# Side-chain swaps in a minibinder against a DUF6985 protein

The surface this binder covers includes a target strand, a neighbouring helix with exposed aliphatic side chains, and a helical patch where aromatics sit among acidic residues. The target is a DUF6985 domain-containing protein from Flavobacteriaceae, and the binder has 87 residues. Every structure and outcome here is a computed prediction, with no assay behind it.

Target sequence: MEGEIYLSSWNEFENKKSDFLFEYSIGGDSILETEEIKTYQHKANEYLIKNEEGIKNEILNALVIKYPEIQDIYDFEPDEKKELMPDVIDPNDFKKLIELIRIHFLNIKKDDIGYIGFEFDCKWDIEHGLGIMIHKNRIIKIGGADTSFMEWIAEEDLLNEE

Starting binder: MSKKKRISMAVHKNSNGTYTVRIAIPEEYLDEVSEKVREILESGGVIELSGFEFKVRLRPDRILVTIRLPNAELSKEAIEELKELLR

Structure prediction before any mutation:
């Protein structure tokens, strides 16, 4: 398990060096080095790579919609709000507010493709962060950083499909 | 009255060759966590045991455990200790 993934669209969004690599984690029941990465985790990676720009756009658009609710929860005083949670009207406004840290390849699948979590640092909450769980190009849930790897969120998604 | 939520585990390798294991335990397991996890929670959430750094955080609906492992290879003893924490 070598721990890094190349995401060119996210590198461009965050103005990273052209060869920057993001960390990734593998979900599972075992931490042994020889533990096999599941086929559906590989398929999740392949889907992400092939569809990276579209997935990035879906994530940022969903965050634009969610962001006013997050602003209400934190309810910063005006001076702090201008620094930590300024109003956002365009997905690109998040360039100053969030930073992608890690991709989580979860140990749970739908239709033979694993769920993926995106873990971000965010300016408004350095302790809890920001996490977004997806399946393929569908946004499942936005929350703190832990949302990006809490597999029971994916279990709930599978049950609600019925 | 649904099934119990699963315990989630994510493993990644740090750039210095050590490993980090992050575990999310739904609150419904709170009475089932090991005495060691409970002791760490009561101590304020960061403790060092046998060269491992344990960080435990309580959230409204879950317990979060972060473990820094001391080397590039995961030992069977470390895995057994982690399994006790999950049990």
């Amino acid at each position: 398990m070598e721990g890094e993934i190349y995401l060119s669209s996210w590198n461009e969004f965050e103005n990273k060096k052209s060869d920057f690599l993001f960390e990734y984690s593998i979900g599972g029941d075992s931490i042994l080095e020889t533990e096999e990465i599941k086929t559906y985790q590989h398929k999740a990676n392949e889907y992400l790579i092939k569809n990276e720009e579209g997935i990035k756009n879906e994530i940022l658009n969903a965050l634009v919609i969610k962001y006013p609710e997050i602003q209400d929860i934190y309810d910063f005083e005006p001076d702090e709000k201008k620094e930590l949670m300024p109003d956002v009207i365009d997905p690109n406004d998040f360039k100053k507010l969030i930073e992608l840290i890690r991709i989580h390849f979860l140990n749970i699948k739908k239709d033979d493709i694993g769920y993926i979590g995106f873990e971000f640092d965010c300016k408004w909450d350095i302790e809890h962060g920001l996490g977004i769980m997806i399946h393929k190009n569908r946004i499942i849930k936005i929350g703190g950083a832990d949302t990006s790897f809490m597999e029971w969120i994916a279990e709930e998604d599978l049950l609600n499909e019925e | 009255m649904s099934k119990k939520k699963r315990i989630s585990m994510a493993v990644h390798k740090n750039s210095n060759g050590t490993y980090t294991v992050r575990i999310a335990i739904p609150e419904e397991y709170l009475d089932e966590v090991s005495e060691k996890v409970r002791e760490i929670l009561e101590s304020g959430g960061v403790i060092e045991l046998s060269g491992f750094e344990f960080k435990v955080r309580l959230r409204p609906d879950r317990i979060l455990v972060t473990i820094r492992l001391p080397n590039a290879e995961l030992s069977k003893e470390a895995i057994e200790e982690l399994k006790e924490l999950l049990r």

Each design adds swaps to the best binder so far, the incumbent, and is compared with it.

## Design 1: V21I/L74G

If V21I/L74G is made, binding is likely to be comparable. On the binder's second strand, isoleucine meets target I31 just as valine does. Binder L74, in the third helix, only grazes target I31 and L32, so glycine has little contact to give up. The starting binder stays the incumbent.

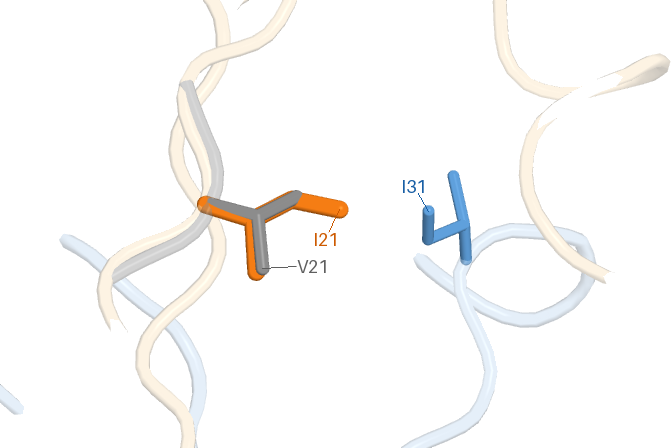
V21I beside target I31, with the old side chain gray, the new one orange and target residues blue. These views use one predicted model apiece and draw its polar contacts as dashes; the text follows the consensus of the predictions, so the two can differ.

## Design 2: K4L/M9I

Predicted affinity following K4L/M9I increases, and both swaps carry forward. Binder loop position 4 makes no lasting contact either way. Position 9, on the first strand, keeps its backbone hydrogen bond to target G28 while trading contact with target I31 for S30. Beta-branched isoleucine favors strand geometry and may steady this pairing, though neither swap is tested alone.

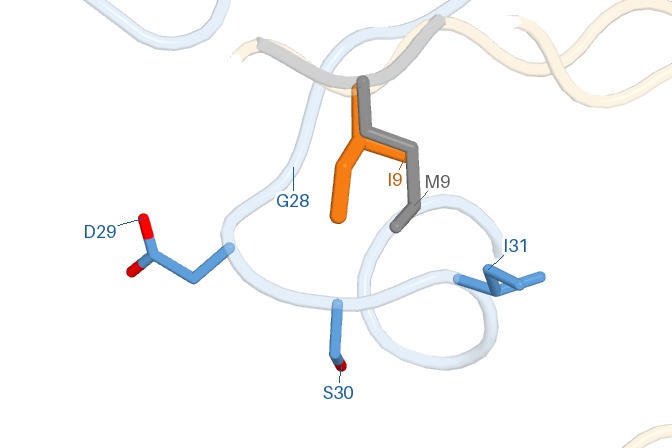
M9I with target G28, D29, S30 and I31.

## Design 3: R59Y/S75A

The predicted verdict on R59Y/S75A is an improved binder, which becomes the incumbent. On the binder's fourth strand, tyrosine replaces arginine against target H128, offering a ring to a ring. In the third helix, A75 settles against target L32, which serine only brushes. Alanine suits both a helix and a greasy neighbour, so either swap could be responsible.

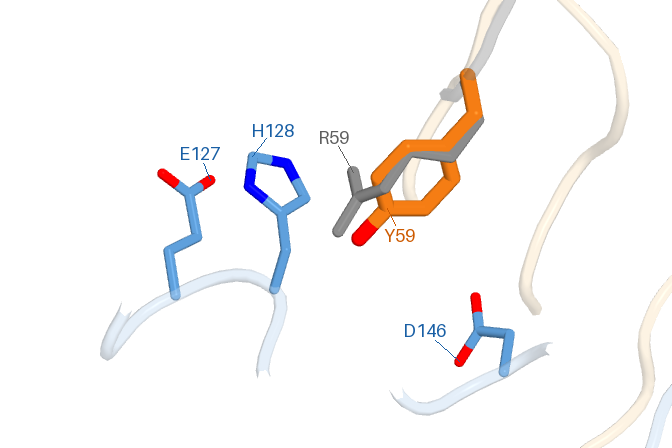
R59Y with target E127, H128 and D146.

## Design 4: I9L/A75P

For I9L/A75P, the modelled consequence is a large loss in binding. Binder L9 hardly reaches the target, and the backbone hydrogen bonds from binder positions 9 and 11 to target G28 and I26 disappear. P75 loses target L32. Leucine may fit the strand pairing poorly, or proline may disturb the helix. The incumbent stands.

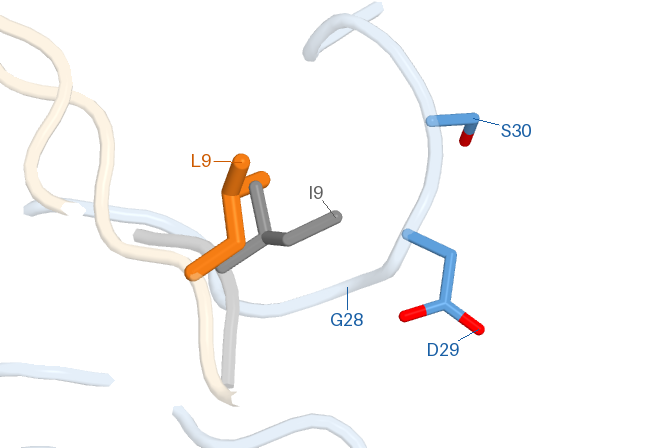
I9L with target G28, D29 and S30.

## Design 5: A10D/P26A

With A10D/P26A, affinity will probably decrease, so neither is kept. Both binder strand positions retain their partners, target F149 for position 10 and W152 for position 26. However, aspartate puts a charge against a phenyl ring, and alanine offers tryptophan less surface than proline does. Either could be costly, and binder K5 also loses target W152 and E156.

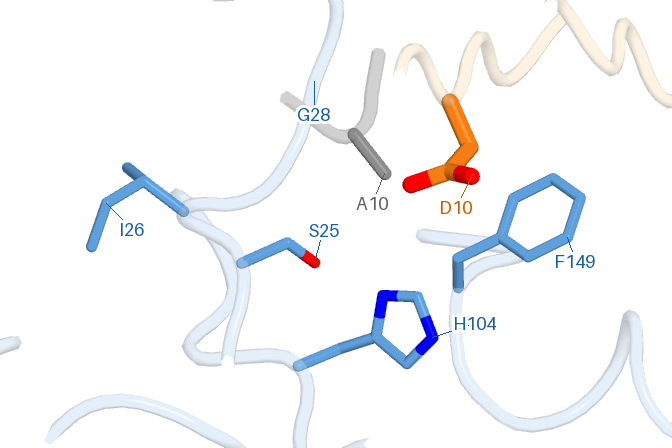
A10D with target S25, I26, G28, H104 and F149.

## Design 6: K5R

Bearing K5R, the binder is predicted to bind more strongly and takes over as incumbent. This loop residue stays against target W152 but gives up lysine's salt bridge to target E156, while binder R6 regains contact with target I108. Arginine's flat, charged tip may suit the tryptophan ring better. Since this swap comes alone, the gain belongs to it.

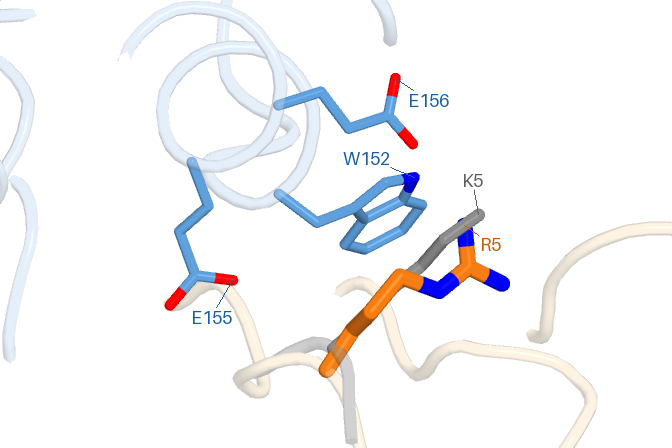
K5R with target W152, E155 and E156.

## Design 7: R5Y/R6E

If R5Y/R6E is made, binding is likely to be far poorer. Binder Y5 leaves target W152. Binder E6 loses arginine's salt bridges to target E151 and E155, along with its hydrogen bond to the target N107 backbone, and the pose shifts. Repulsion between glutamates is a plausible cause, though Y5 may contribute. Both are dropped.

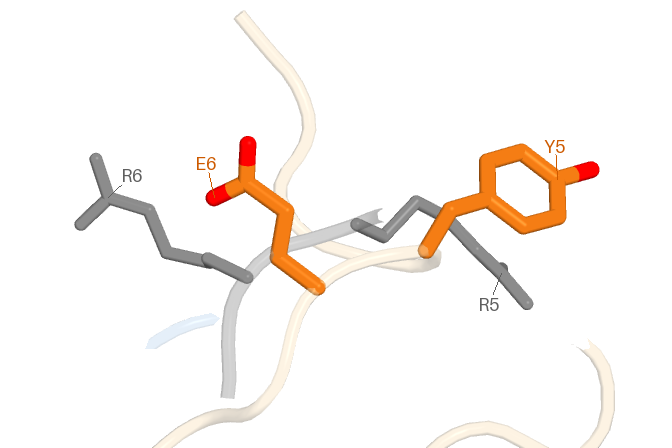
R6E and R5Y, with the old binder laid onto the new pose and no target residue near enough to draw.

## Design 8: K13I/R57K

Predicted affinity following K13I/R57K is maintained, leaving the incumbent in place. Position 13, on the binder's first strand, only skims the target's N-terminal end with either side chain. On the fourth strand, the shorter lysine loses arginine's salt bridge to target E127, which suggests that this bridge is dispensable.

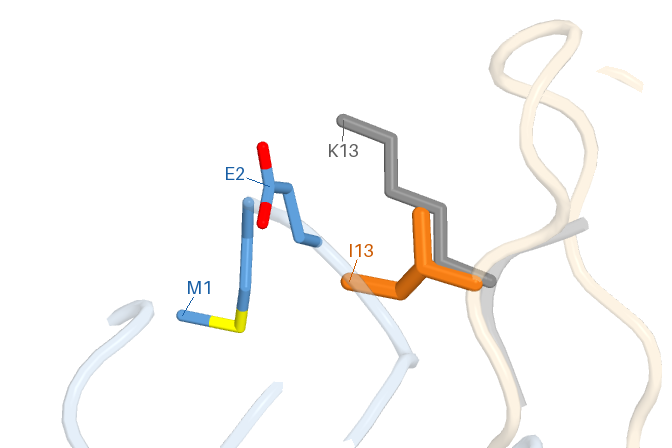
K13I with target M1 and E2.

## Design 9: I9T/L64K

The predicted verdict on I9T/L64K is a severely impaired binder, and it is discarded. No reliable bound arrangement emerges, so there are no new contacts to read. In the incumbent, binder I9 lies against target G28 and D29, and L64, on the fifth strand, against target D146. Both swaps replace hydrophobic side chains with polar ones, which might upset the interface or the binder's fold.

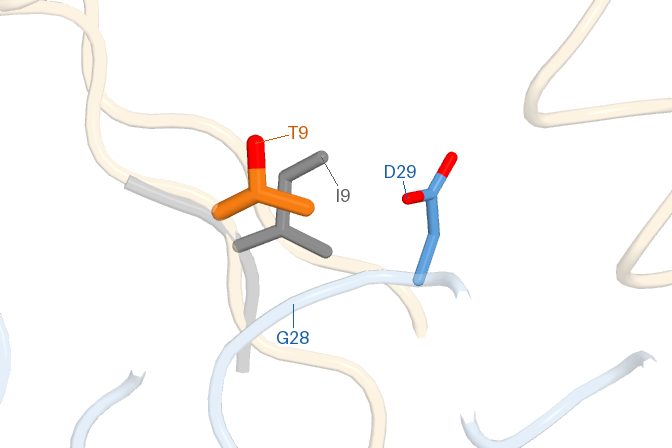
I9T with target G28 and D29, the variant laid onto the earlier design's pose.

## Design 10: Y19N/R62E

For Y19N/R62E, the modelled consequence is a large loss in binding. Binder R62, on the fifth strand, forms a salt bridge with target D146 and leans on M150 and W152. Glutamate instead brings a like charge close to D146. On the binder's second strand, N19 gives up most of tyrosine's contact with target L32. The pose shifts, either swap could be to blame, and neither is kept.

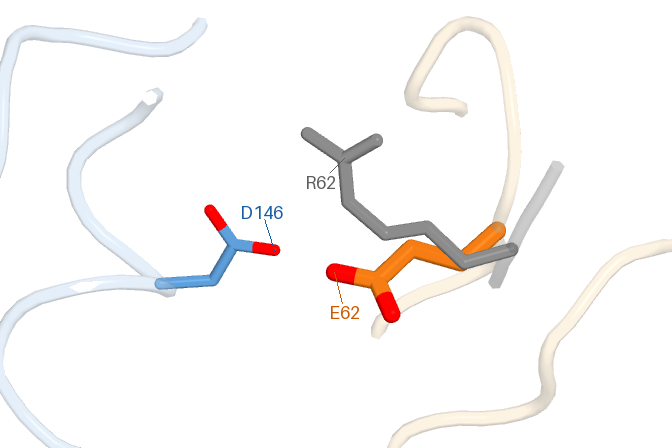
R62E with target D146, the old binder laid onto the new pose.

## Design 11: R22L/K83V

With R22L/K83V, affinity will probably fall sharply, so the incumbent holds. On the binder's second strand, leucine still touches target F149 but cannot replace arginine's salt bridges to target E119 and D146. In the third helix, V83 loses lysine's bridge to target D29. Together, those losses seem to outweigh any relief from removing a positive charge near target R102.

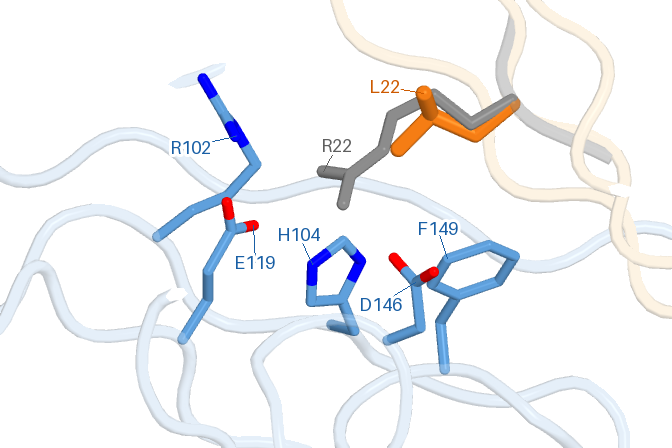
R22L with target R102, H104, E119, D146 and F149.

## Design 12: R6E/A10W

Bearing R6E/A10W, the binder is predicted to bind much less strongly and is set aside. Binder E6 again has no lasting contact. The binder takes a different pose, with W10 against target E151 and W152 in place of F149. Tryptophan may be too bulky for alanine's spot, but the charge reversal could explain the result by itself.

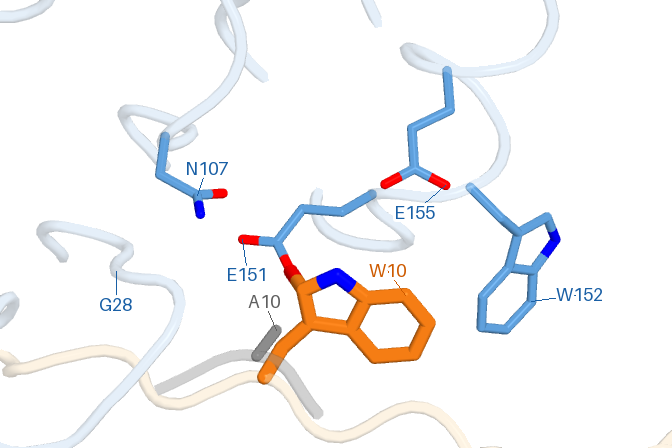
A10W with target G28, N107, E151, W152 and E155, the old binder laid onto the new pose.

## Design 13: I25V/K76R

If I25V/K76R is made, binding is likely to be comparable, and the incumbent stays. Position 25, on the binder's second strand, is only marginally in touch with target W152 either way. In the third helix, R76 keeps target L32 but loses E33. Both swaps are conservative. Binder R6 also loses some packing, without an evident penalty.

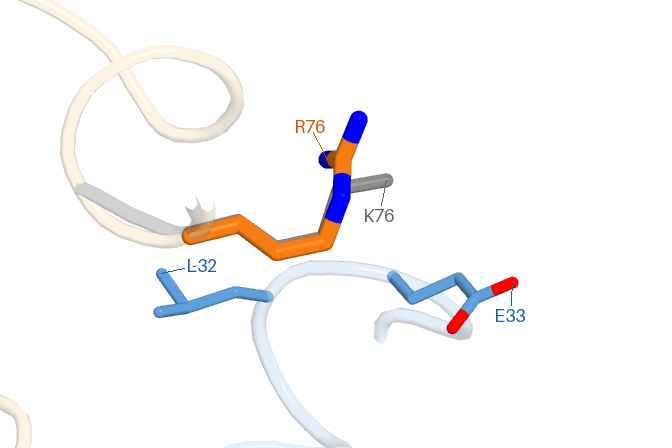
K76R with target L32 and E33.

## Design 14: A10D/A24V

Predicted affinity following A10D/A24V decreases, and neither carries forward. On the binder's second strand, V24 adds target D146 and M150 to alanine's contacts with F149 and W152. Binder D10 again sits against target F149, and R6 loses its hydrogen bond to target N107. Both designs containing A10D fare worse, which casts suspicion on aspartate without isolating it.

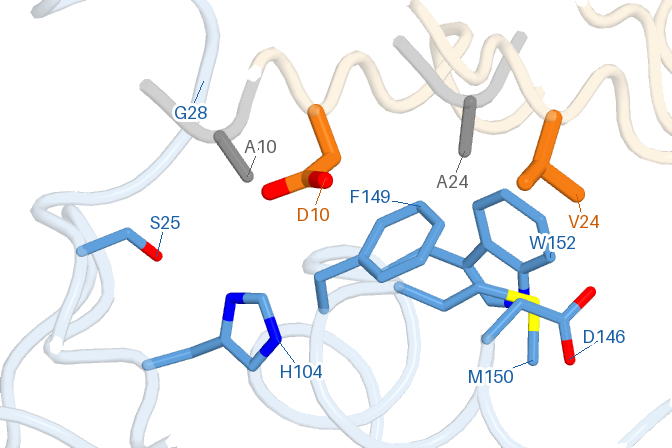
A24V and A10D with target S25, G28, H104, D146, F149, M150 and W152.

## Design 15: I7A

The predicted verdict on I7A is a greatly impaired binder, so it is not kept. Binder I7, in the loop before the first strand, only grazes target E151, and losing that hardly explains the drop. Its neighbour R6, however, loses contacts with target N107, I108 and E151. Isoleucine may hold the loop in position for binding.

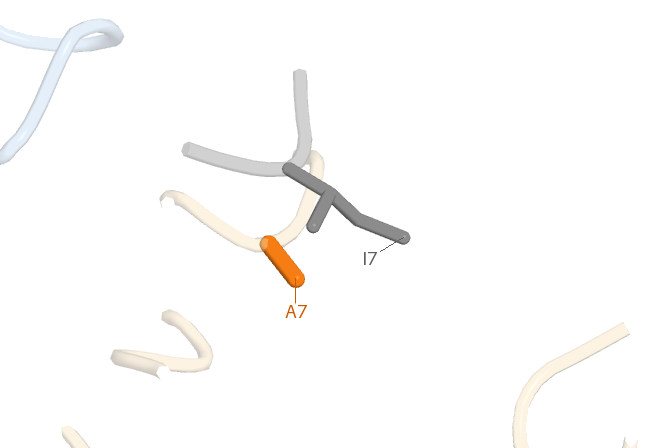
I7A, with no target residue near enough to draw.

## What this target wants from a binder

The best design overall is design 6, carrying K4L/K5R/M9I/R59Y/S75A. It is predicted to bind far better than the starting binder, with a confidently modelled interface.

Final binder: MSKLRRISIAVHKNSNGTYTVRIAIPEEYLDEVSEKVREILESGGVIELSGFEFKVRLYPDRILVTIRLPNAELAKEAIEELKELLR

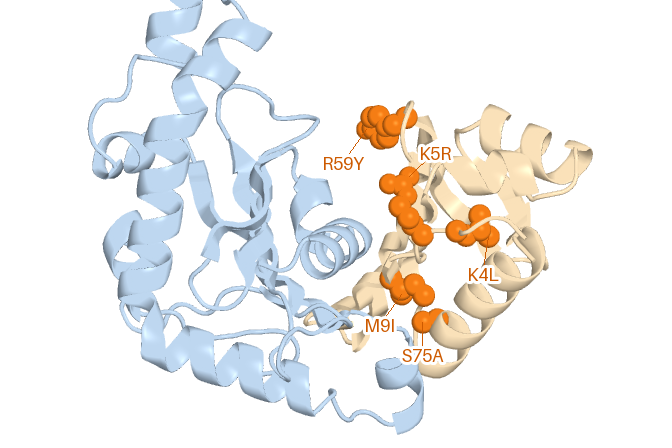
The whole final complex, with the target pale blue, the binder pale orange and side chains that differ from the start as orange spheres.

The predictions favor backbone pairing of binder positions 9 and 11 with target G28 and I26, with isoleucine at 9 and a small, uncharged residue at 10 against target F149. They also favor positive side chains facing the target's acids: binder R6 at E151 and E155, R22 at E119 and D146, R62 at D146, and K83 at D29. Binder R5 suits target W152, Y59 meets target H128, and Y19 and A75 cover target L32. Keep binder I7 despite its scant contact.

Binder positions 13, 21, 25, 57, 74 and 76 appear to tolerate the swaps tried. The predictions argue against acids at binder positions 6, 10 and 62, bulk at 10, leucine or threonine at 9, lysine at 64, proline at 75, and stripping the charges from 22 and 83. Only K5R and I7A are tested alone, so the other preferences are inferences from paired swaps.